A binder for this carboxypeptidase regulatory-like domain-containing protein has to satisfy two kinds of surface at once. One is a greasy helix rich in leucine and methionine. The other is a set of strands and loops where aromatic rings lie among polar and charged groups.

Target sequence: MEYKMKKITIIALVALMGLMSSYKVSEAQFFGVVLSLTGYVVDSDTKEPIAMRVEAFDNKGNRIYYGRTKSENDGYYFITGLKPGAKYTVKLSDNERYADKEEKISMPEVKEYEEIKRDFLVEDKVETAHPGK

Starting binder sequence: DKEEQFVINVAELMKYVVEIAKNPSKKPELLLKFKVLSESMMDQFDLTDEQKKVLDSVYKLFQ

Predicted structure:
Amino acid sequence: MEYKMKKITIIALVALMGLMSSYKVSEAQFFGVVLSLTGYVVDSDTKEPIAMRVEAFDNKGNRIYYGRTKSENDGYYFITGLKPGAKYTVKLSDNERYADKEEKISMPEVKEYEEIKRDFLVEDKVETAHPGK
Amino acid sequence: DKEEQFVINVAELMKYVVEIAKNPSKKPELLLKFKVLSESMMDQFDLTDEQKKVLDSVYKLFQ
């Protein structure tokens, strides 16, 4: 079992290295420290996992992430490639029942990789329109 | 930039592959991260069908 896992790991890494080399990367690049933003998209009241489009934009308006959450994945999202100290806008959309949501997220100034946990609570359009009635 | 983000995303996928080998009990969690990120990459970058097949093939190695 363990030696089979090592073989599978090597095969996967070779394939991914081939993928990286097949993409047009100009000169040598320096990334610096990279951060990730992750969490769950859920109903603000029931905490039920909600399917929505998730987009992230840098401070110049470039979309640096596109994805979708799914109920079978507990509403999980995972965004990487973020810079320490940078500001991003996360937009949740494309669900008939839930209001769109847009949040500005500031990344911490840190010197090593970190996963920043942030759940997004989305509002049911019906409940928002008629609160308590 | 797009090229930088691509390399960062592939490096992240490679980290998941290594971590599954080191900690097999976390395979479902890490495979989910792999799937979510690879699907995002297919929408975010102008990948060829061959490149998309690489992502799918690596994912299937661990299912």

The 63-residue minibinder has three helices. Helix 1 spans both surfaces, helix 2 lies against the strands near target Y65 and Y76, and helix 3 follows the target helix. All structures and binding outcomes here come from computation, and none has been measured. Each step makes two swaps in the baseline, the best binder so far.

## Step 1: E3N and A11M

In helix 1, binder E3 touches target K24 and V25 and hydrogen-bonds to S26, while binder A11 grazes target M20. The swaps are expected to enhance affinity, and both enter the baseline. The asparagine rests on target Y23 and the methionine reaches target F31. Covering that ring plausibly helps, though neither swap is tested alone.

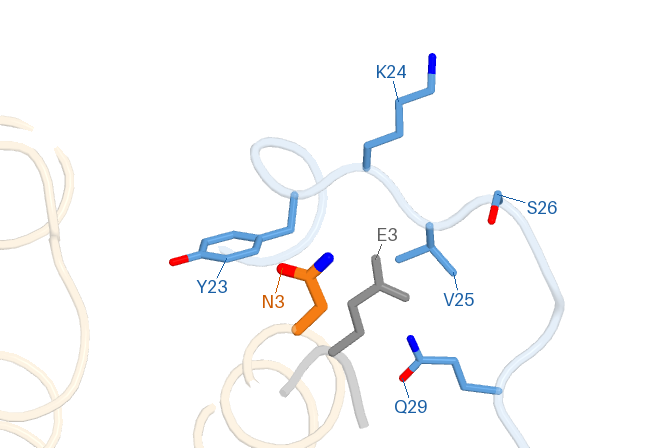
E3N near target Y23, K24 and S26, with the old side chain gray, the new one orange and target residues blue. These views use one predicted model apiece and draw its polar contacts as dashes; the discussion ignores those that don't recur across predictions.

## Step 2: L13F and K15Y

Binder L13 lies against target L16, and binder K15 just brushes target Y113. This pair is expected to reduce affinity and is dropped. Phenylalanine keeps the same partner, while tyrosine finds no lasting one, so the rings may add bulk without improving the fit.

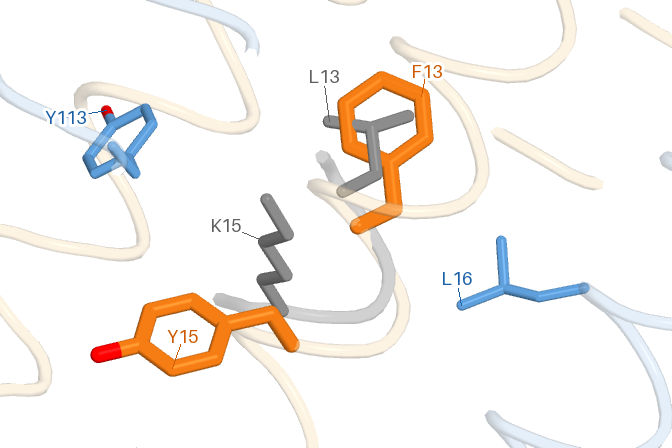
L13F and K15Y with target L16 and Y113.

## Step 3: F6V and S40E

Binder F6 contacts target L19 and Y23. In helix 2, S40 touches target Y65 and hydrogen-bonds to the Y66 backbone. A large reduction in affinity is expected, so the baseline stands. Valine loses target L19, and glutamate trades the backbone bond for one to target Y65. Lost hydrophobic packing and a charge among aromatic rings could both contribute.

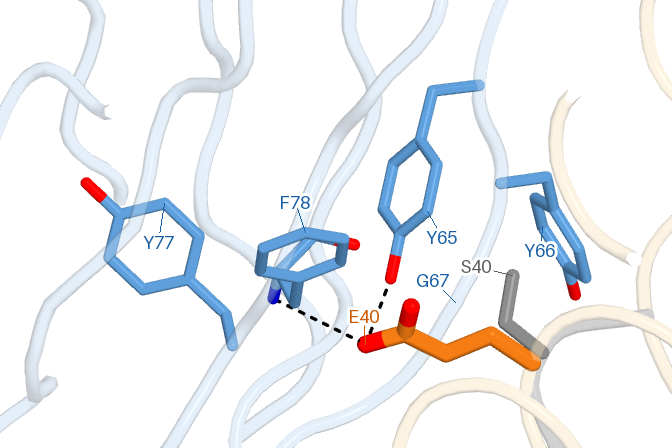
S40E beside target Y65, Y66 and F78.

## Step 4: M14L and D43Y

Binder M14 sits among target L13, L16 and M17, and binder D43 meets target Y66. The swaps are expected to reduce affinity and are set aside. Both new side chains keep the old partners, so the contacts do not explain the loss.

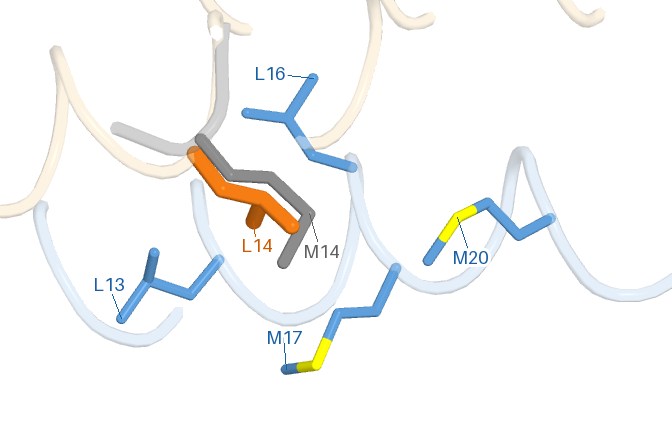
M14L among target L13, L16 and M17.

## Step 5: E4W and Q44W

Binder E4 touches target F31 and forms a salt bridge with K83. Binder Q44 lies against target Y65 and Y66, hydrogen-bonding to the I64 and Y66 backbone. Expected affinity is reduced, and neither swap stays. Binder W4 bonds to the target Q29 backbone and reaches F30 and V34, while binder W44 meets target R63 and Y66. These gains may not repay the lost polar bonds and diminished packing on target F31.

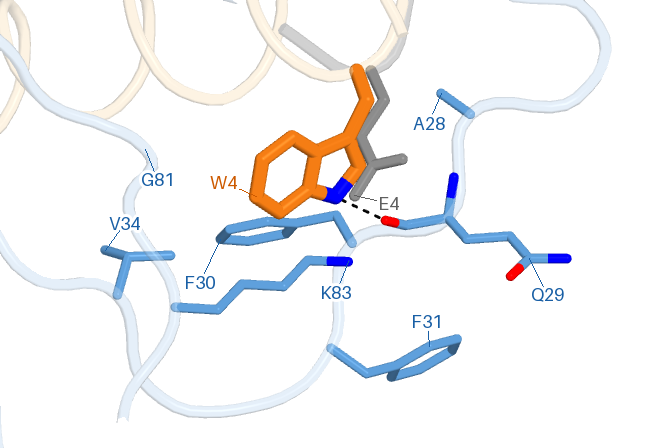
E4W near target Q29, F30, F31 and K83.

## Step 6: L32Y and V58Q

Binder L32, in helix 2, contacts target N73 and Y76. In helix 3, V58 contacts target A12 and L16. These swaps are expected to reduce affinity sharply and are discarded. Tyrosine adds a bond to the target N73 backbone, while glutamine shifts from target L16 to A15. An amide probably suits this greasy helix poorly, although the larger ring may also cost something.

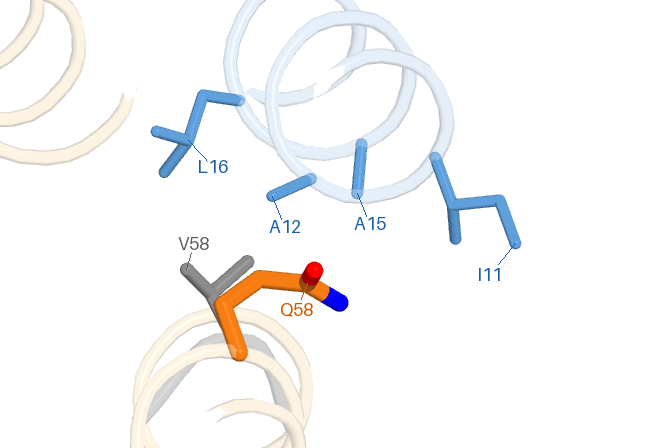
V58Q facing target A12, A15 and L16.

## Step 7: Q5L and L37F

Binder Q5 touches target I64, and binder L37 rests on target F78 and T80. Little change in affinity is expected, and the baseline is retained. The new leucine keeps its partner and phenylalanine adds target Y65, but losses elsewhere at target F31 and K83 may cancel any benefit.

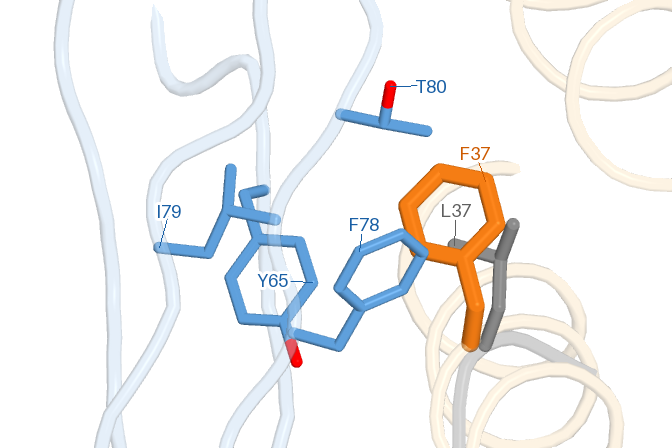
L37F with target Y65, F78 and T80.

## Step 8: E12M and F62L

Binder E12 contacts target F78 and T80 and hydrogen-bonds to Y113. Near the end of helix 3, F62 meets target I8 and A12. Together the swaps are expected to enhance affinity, giving a new baseline. Methionine lies against target F78 and Y113, whereas leucine only skims target A12. The old glutamate sits near target E115 in the starting design, so relief of charge repulsion is a plausible contributor.

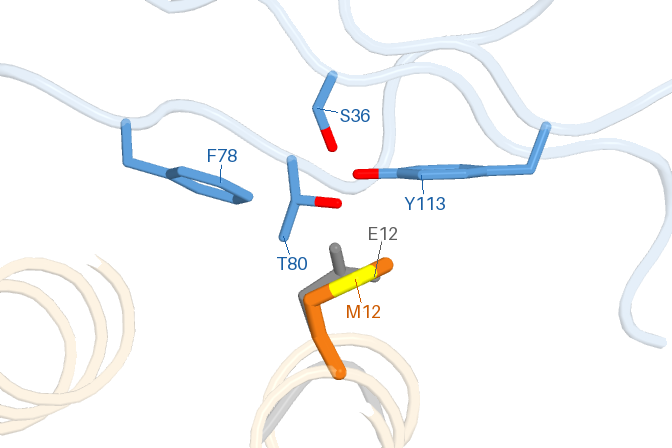
E12M beside target F78, T80 and Y113.

## Step 9: M14Q and S40G

Binder M14 contacts target L13, L16 and M17, and binder S40 touches target Y65. Expected affinity hardly moves, so neither swap is adopted. Glutamine retains both target leucines but loses M17, and glycine makes only faint contact. Both positions appear to have some latitude.

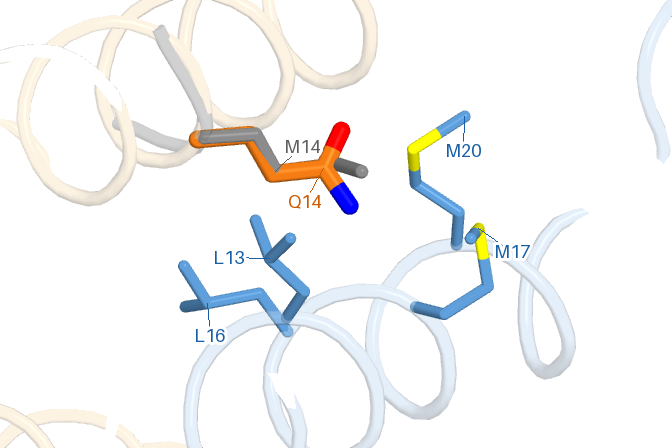
M14Q facing target L13, L16 and M17.

## Step 10: A21R and L32W

Binder A21 touches target Y3 and T9, while binder L32 meets target N73 and Y76. The pair is expected to reduce affinity and is not kept. Arginine contacts target K6 and T9, and tryptophan extends to target Y40 and D74. A positive charge beside lysine, or an oversized ring, may outweigh the wider contact.

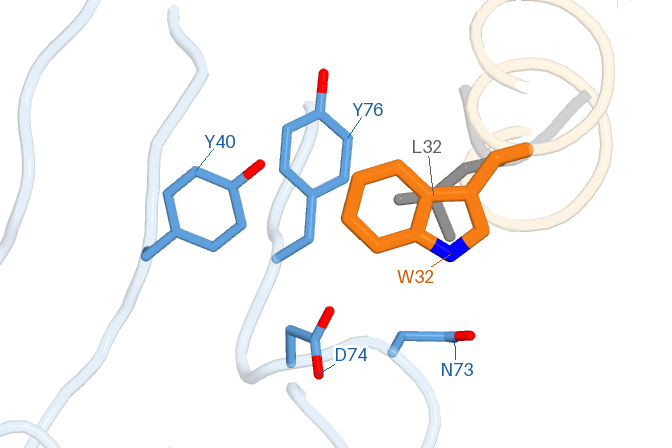
L32W among target Y40, N73, D74 and Y76.

## Step 11: F6L and L32E

Binder F6 now rests on target L19, and binder L32 still contacts target N73 and Y76. A steep reduction in affinity is expected, leaving the baseline as it is. The new leucine touches target Y23 instead of L19, and glutamate loses target Y76. Each swap gives up hydrophobic packing, which probably underlies the decline.

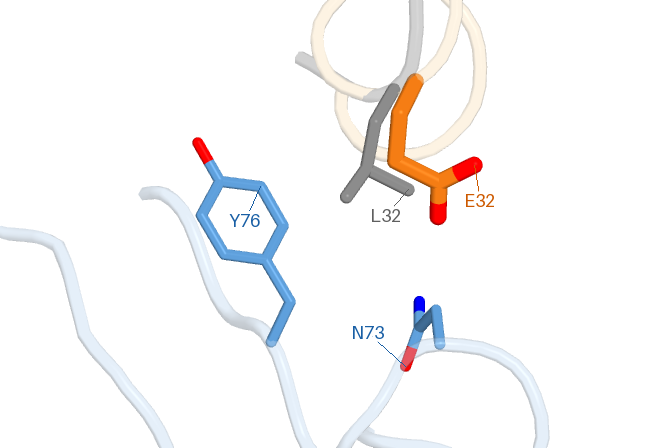
L32E next to target N73 and Y76.

## Step 12: L13I and V18M

Binder L13 touches target L16, and binder V18 touches target L13. The swaps are expected to reduce affinity greatly and are rejected. Both partners remain, and although binder E39 loses its hydrogen bond to target N73, the contacts do not account for so large an effect. Isoleucine's branching near the backbone may suit the helix less well.

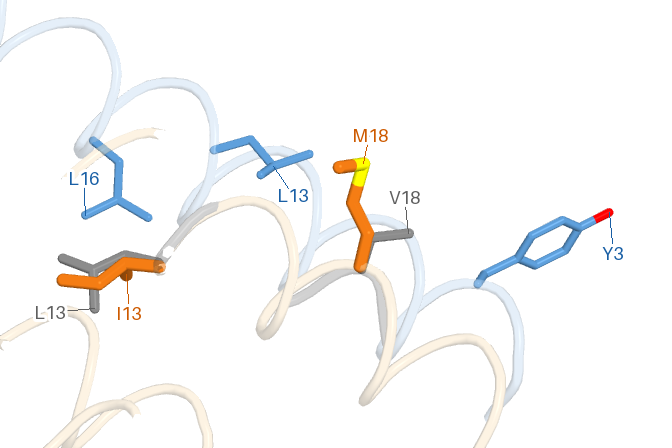
L13I and V18M with target Y3, L13 and L16.

## Step 13: M12I and L13E

Binder M12 covers target F78 and Y113, and its neighbor L13 meets target L16. Expected affinity is reduced, so the baseline holds. Isoleucine keeps both rings and adds target T80, but glutamate nearly loses target L16. Placing a charge against that leucine is a likely liability.

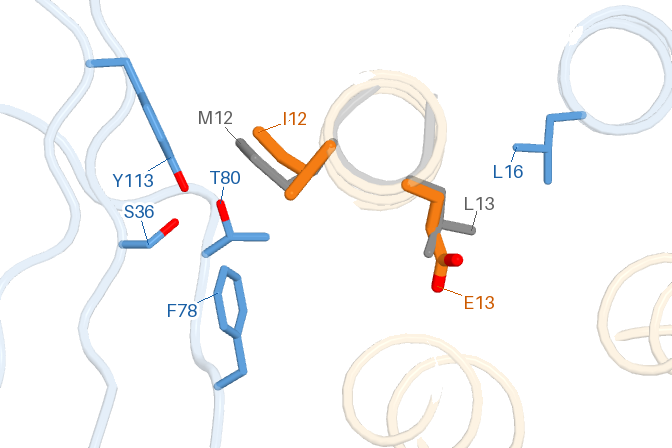
M12I and L13E near target L16, F78, T80 and Y113.

## Step 14: E4K and Y16F

Binder E4 touches target F31. Binder Y16 rests on target F78 and hydrogen-bonds to E115. This combination is expected to enhance affinity and becomes the baseline. Both ring contacts survive, though the hydroxyl's bond is gone. Elsewhere, binder M12 gains target T80 and binder F34 gains target L16, so the benefit may come from a small resettling of the interface.

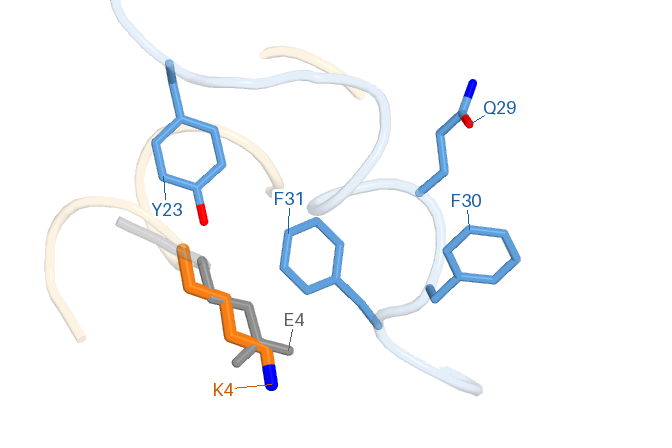
E4K near target Y23, F30 and F31.

## Step 15: A21D and K35E

Binder A21 contacts target T9, and binder K35 hydrogen-bonds to target N73. Affinity is expected to stay about the same, and the swaps are not carried forward. Aspartate bonds to target Y3, T9 and the K6 backbone, while glutamate loses the bond to target N73. Gains and losses may balance.

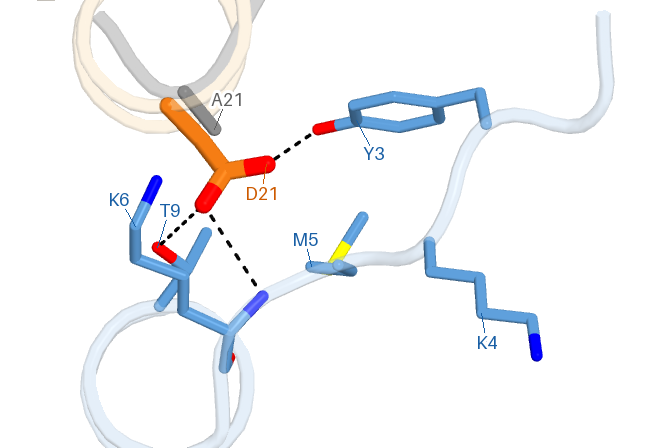
A21D with target Y3, K6 and T9.

## Step 16: M12Q and V54T

Binder M12 meets target F78, T80 and Y113. In helix 3, V54 meets target A15 and L19. With no appreciable change in expected affinity, the baseline remains. Both polar replacements keep these partners, suggesting that binder position 12 needs a flexible, uncharged chain more than methionine specifically.

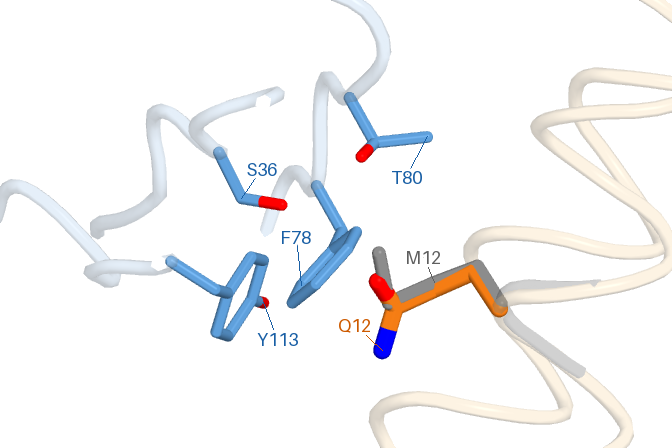
M12Q against target F78, T80 and Y113.

## Step 17: M12Y and E39A

Binder M12 again starts on target F78, T80 and Y113. Binder E39 forms a salt bridge with target K70 and a hydrogen bond with N73. The swaps are expected to reduce affinity and are dropped. Tyrosine adds bonds to target T80 and the V34 backbone, but alanine makes no lasting contact. Losing the salt bridge may outweigh whatever the ring offers.

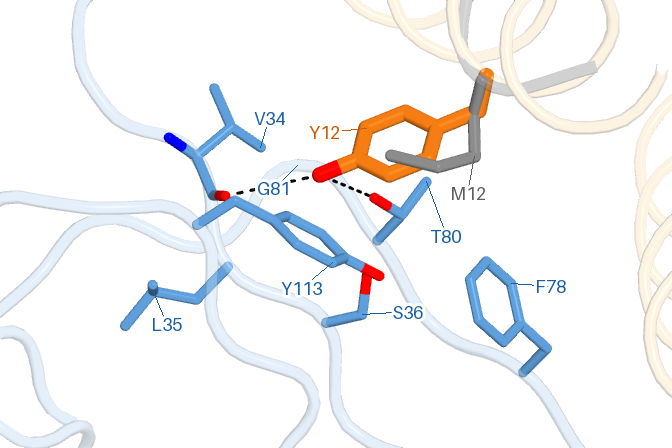
M12Y among target V34, F78, T80 and Y113.

## Step 18: I8W and V36F

Binder I8 contacts target F31, V34 and G81, and binder V36 contacts target N73, Y76 and Y77. A large reduction in affinity is expected, and neither swap is kept. Both rings touch more of the target, tryptophan adding T80 and phenylalanine reaching Y65, R68 and F78, but binder Q5 loses its bond to the target T80 backbone. Crowding is a plausible cause.

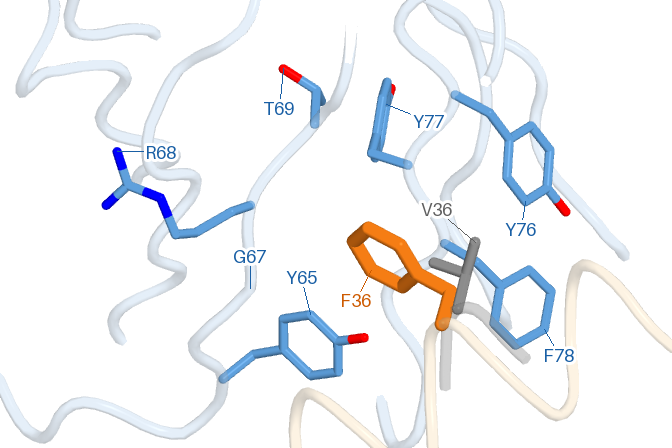
V36F beside target Y65, R68, Y76 and F78.

## What the predictions favor

The best design is the baseline from step 14, carrying E3N, E4K, A11M, E12M, Y16F and F62L. Together these swaps are expected to enhance affinity greatly over the start, and the interface is predicted with confidence.

Final binder sequence: DKNKQFVINVMMLMKFVVEIAKNPSKKPELLLKFKVLSESMMDQFDLTDEQKKVLDSVYKLLQ

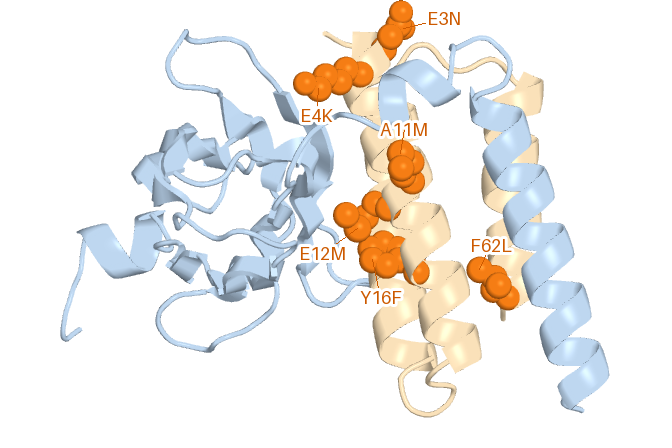
The final complex, with the target pale blue, the binder pale orange and side chains that differ from the start as orange spheres.

Because the swaps come in pairs, preferences at single positions remain inferences. Against the target helix, the predictions favor hydrophobic side chains of particular shapes: binder F6 on target L19, and binder L13 and V58 on target L16. Against the strands and loops, they favor moderately sized aliphatic residues at binder positions 8, 32 and 36, and methionine at 11 to reach target F31. Binder position 12 does best with a flexible, neutral chain over target F78 and Y113. Polar links also appear worth keeping, notably binder E39 to target K70 and binder Q44 to the target backbone.

The predictions disfavor glutamate at binder positions 12, 13 and 32, and every pair that replaces binder F6, L13 or L32 fares worse. They also argue against adding large rings simply to touch more surface, since every step that introduces tryptophan is expected to reduce affinity.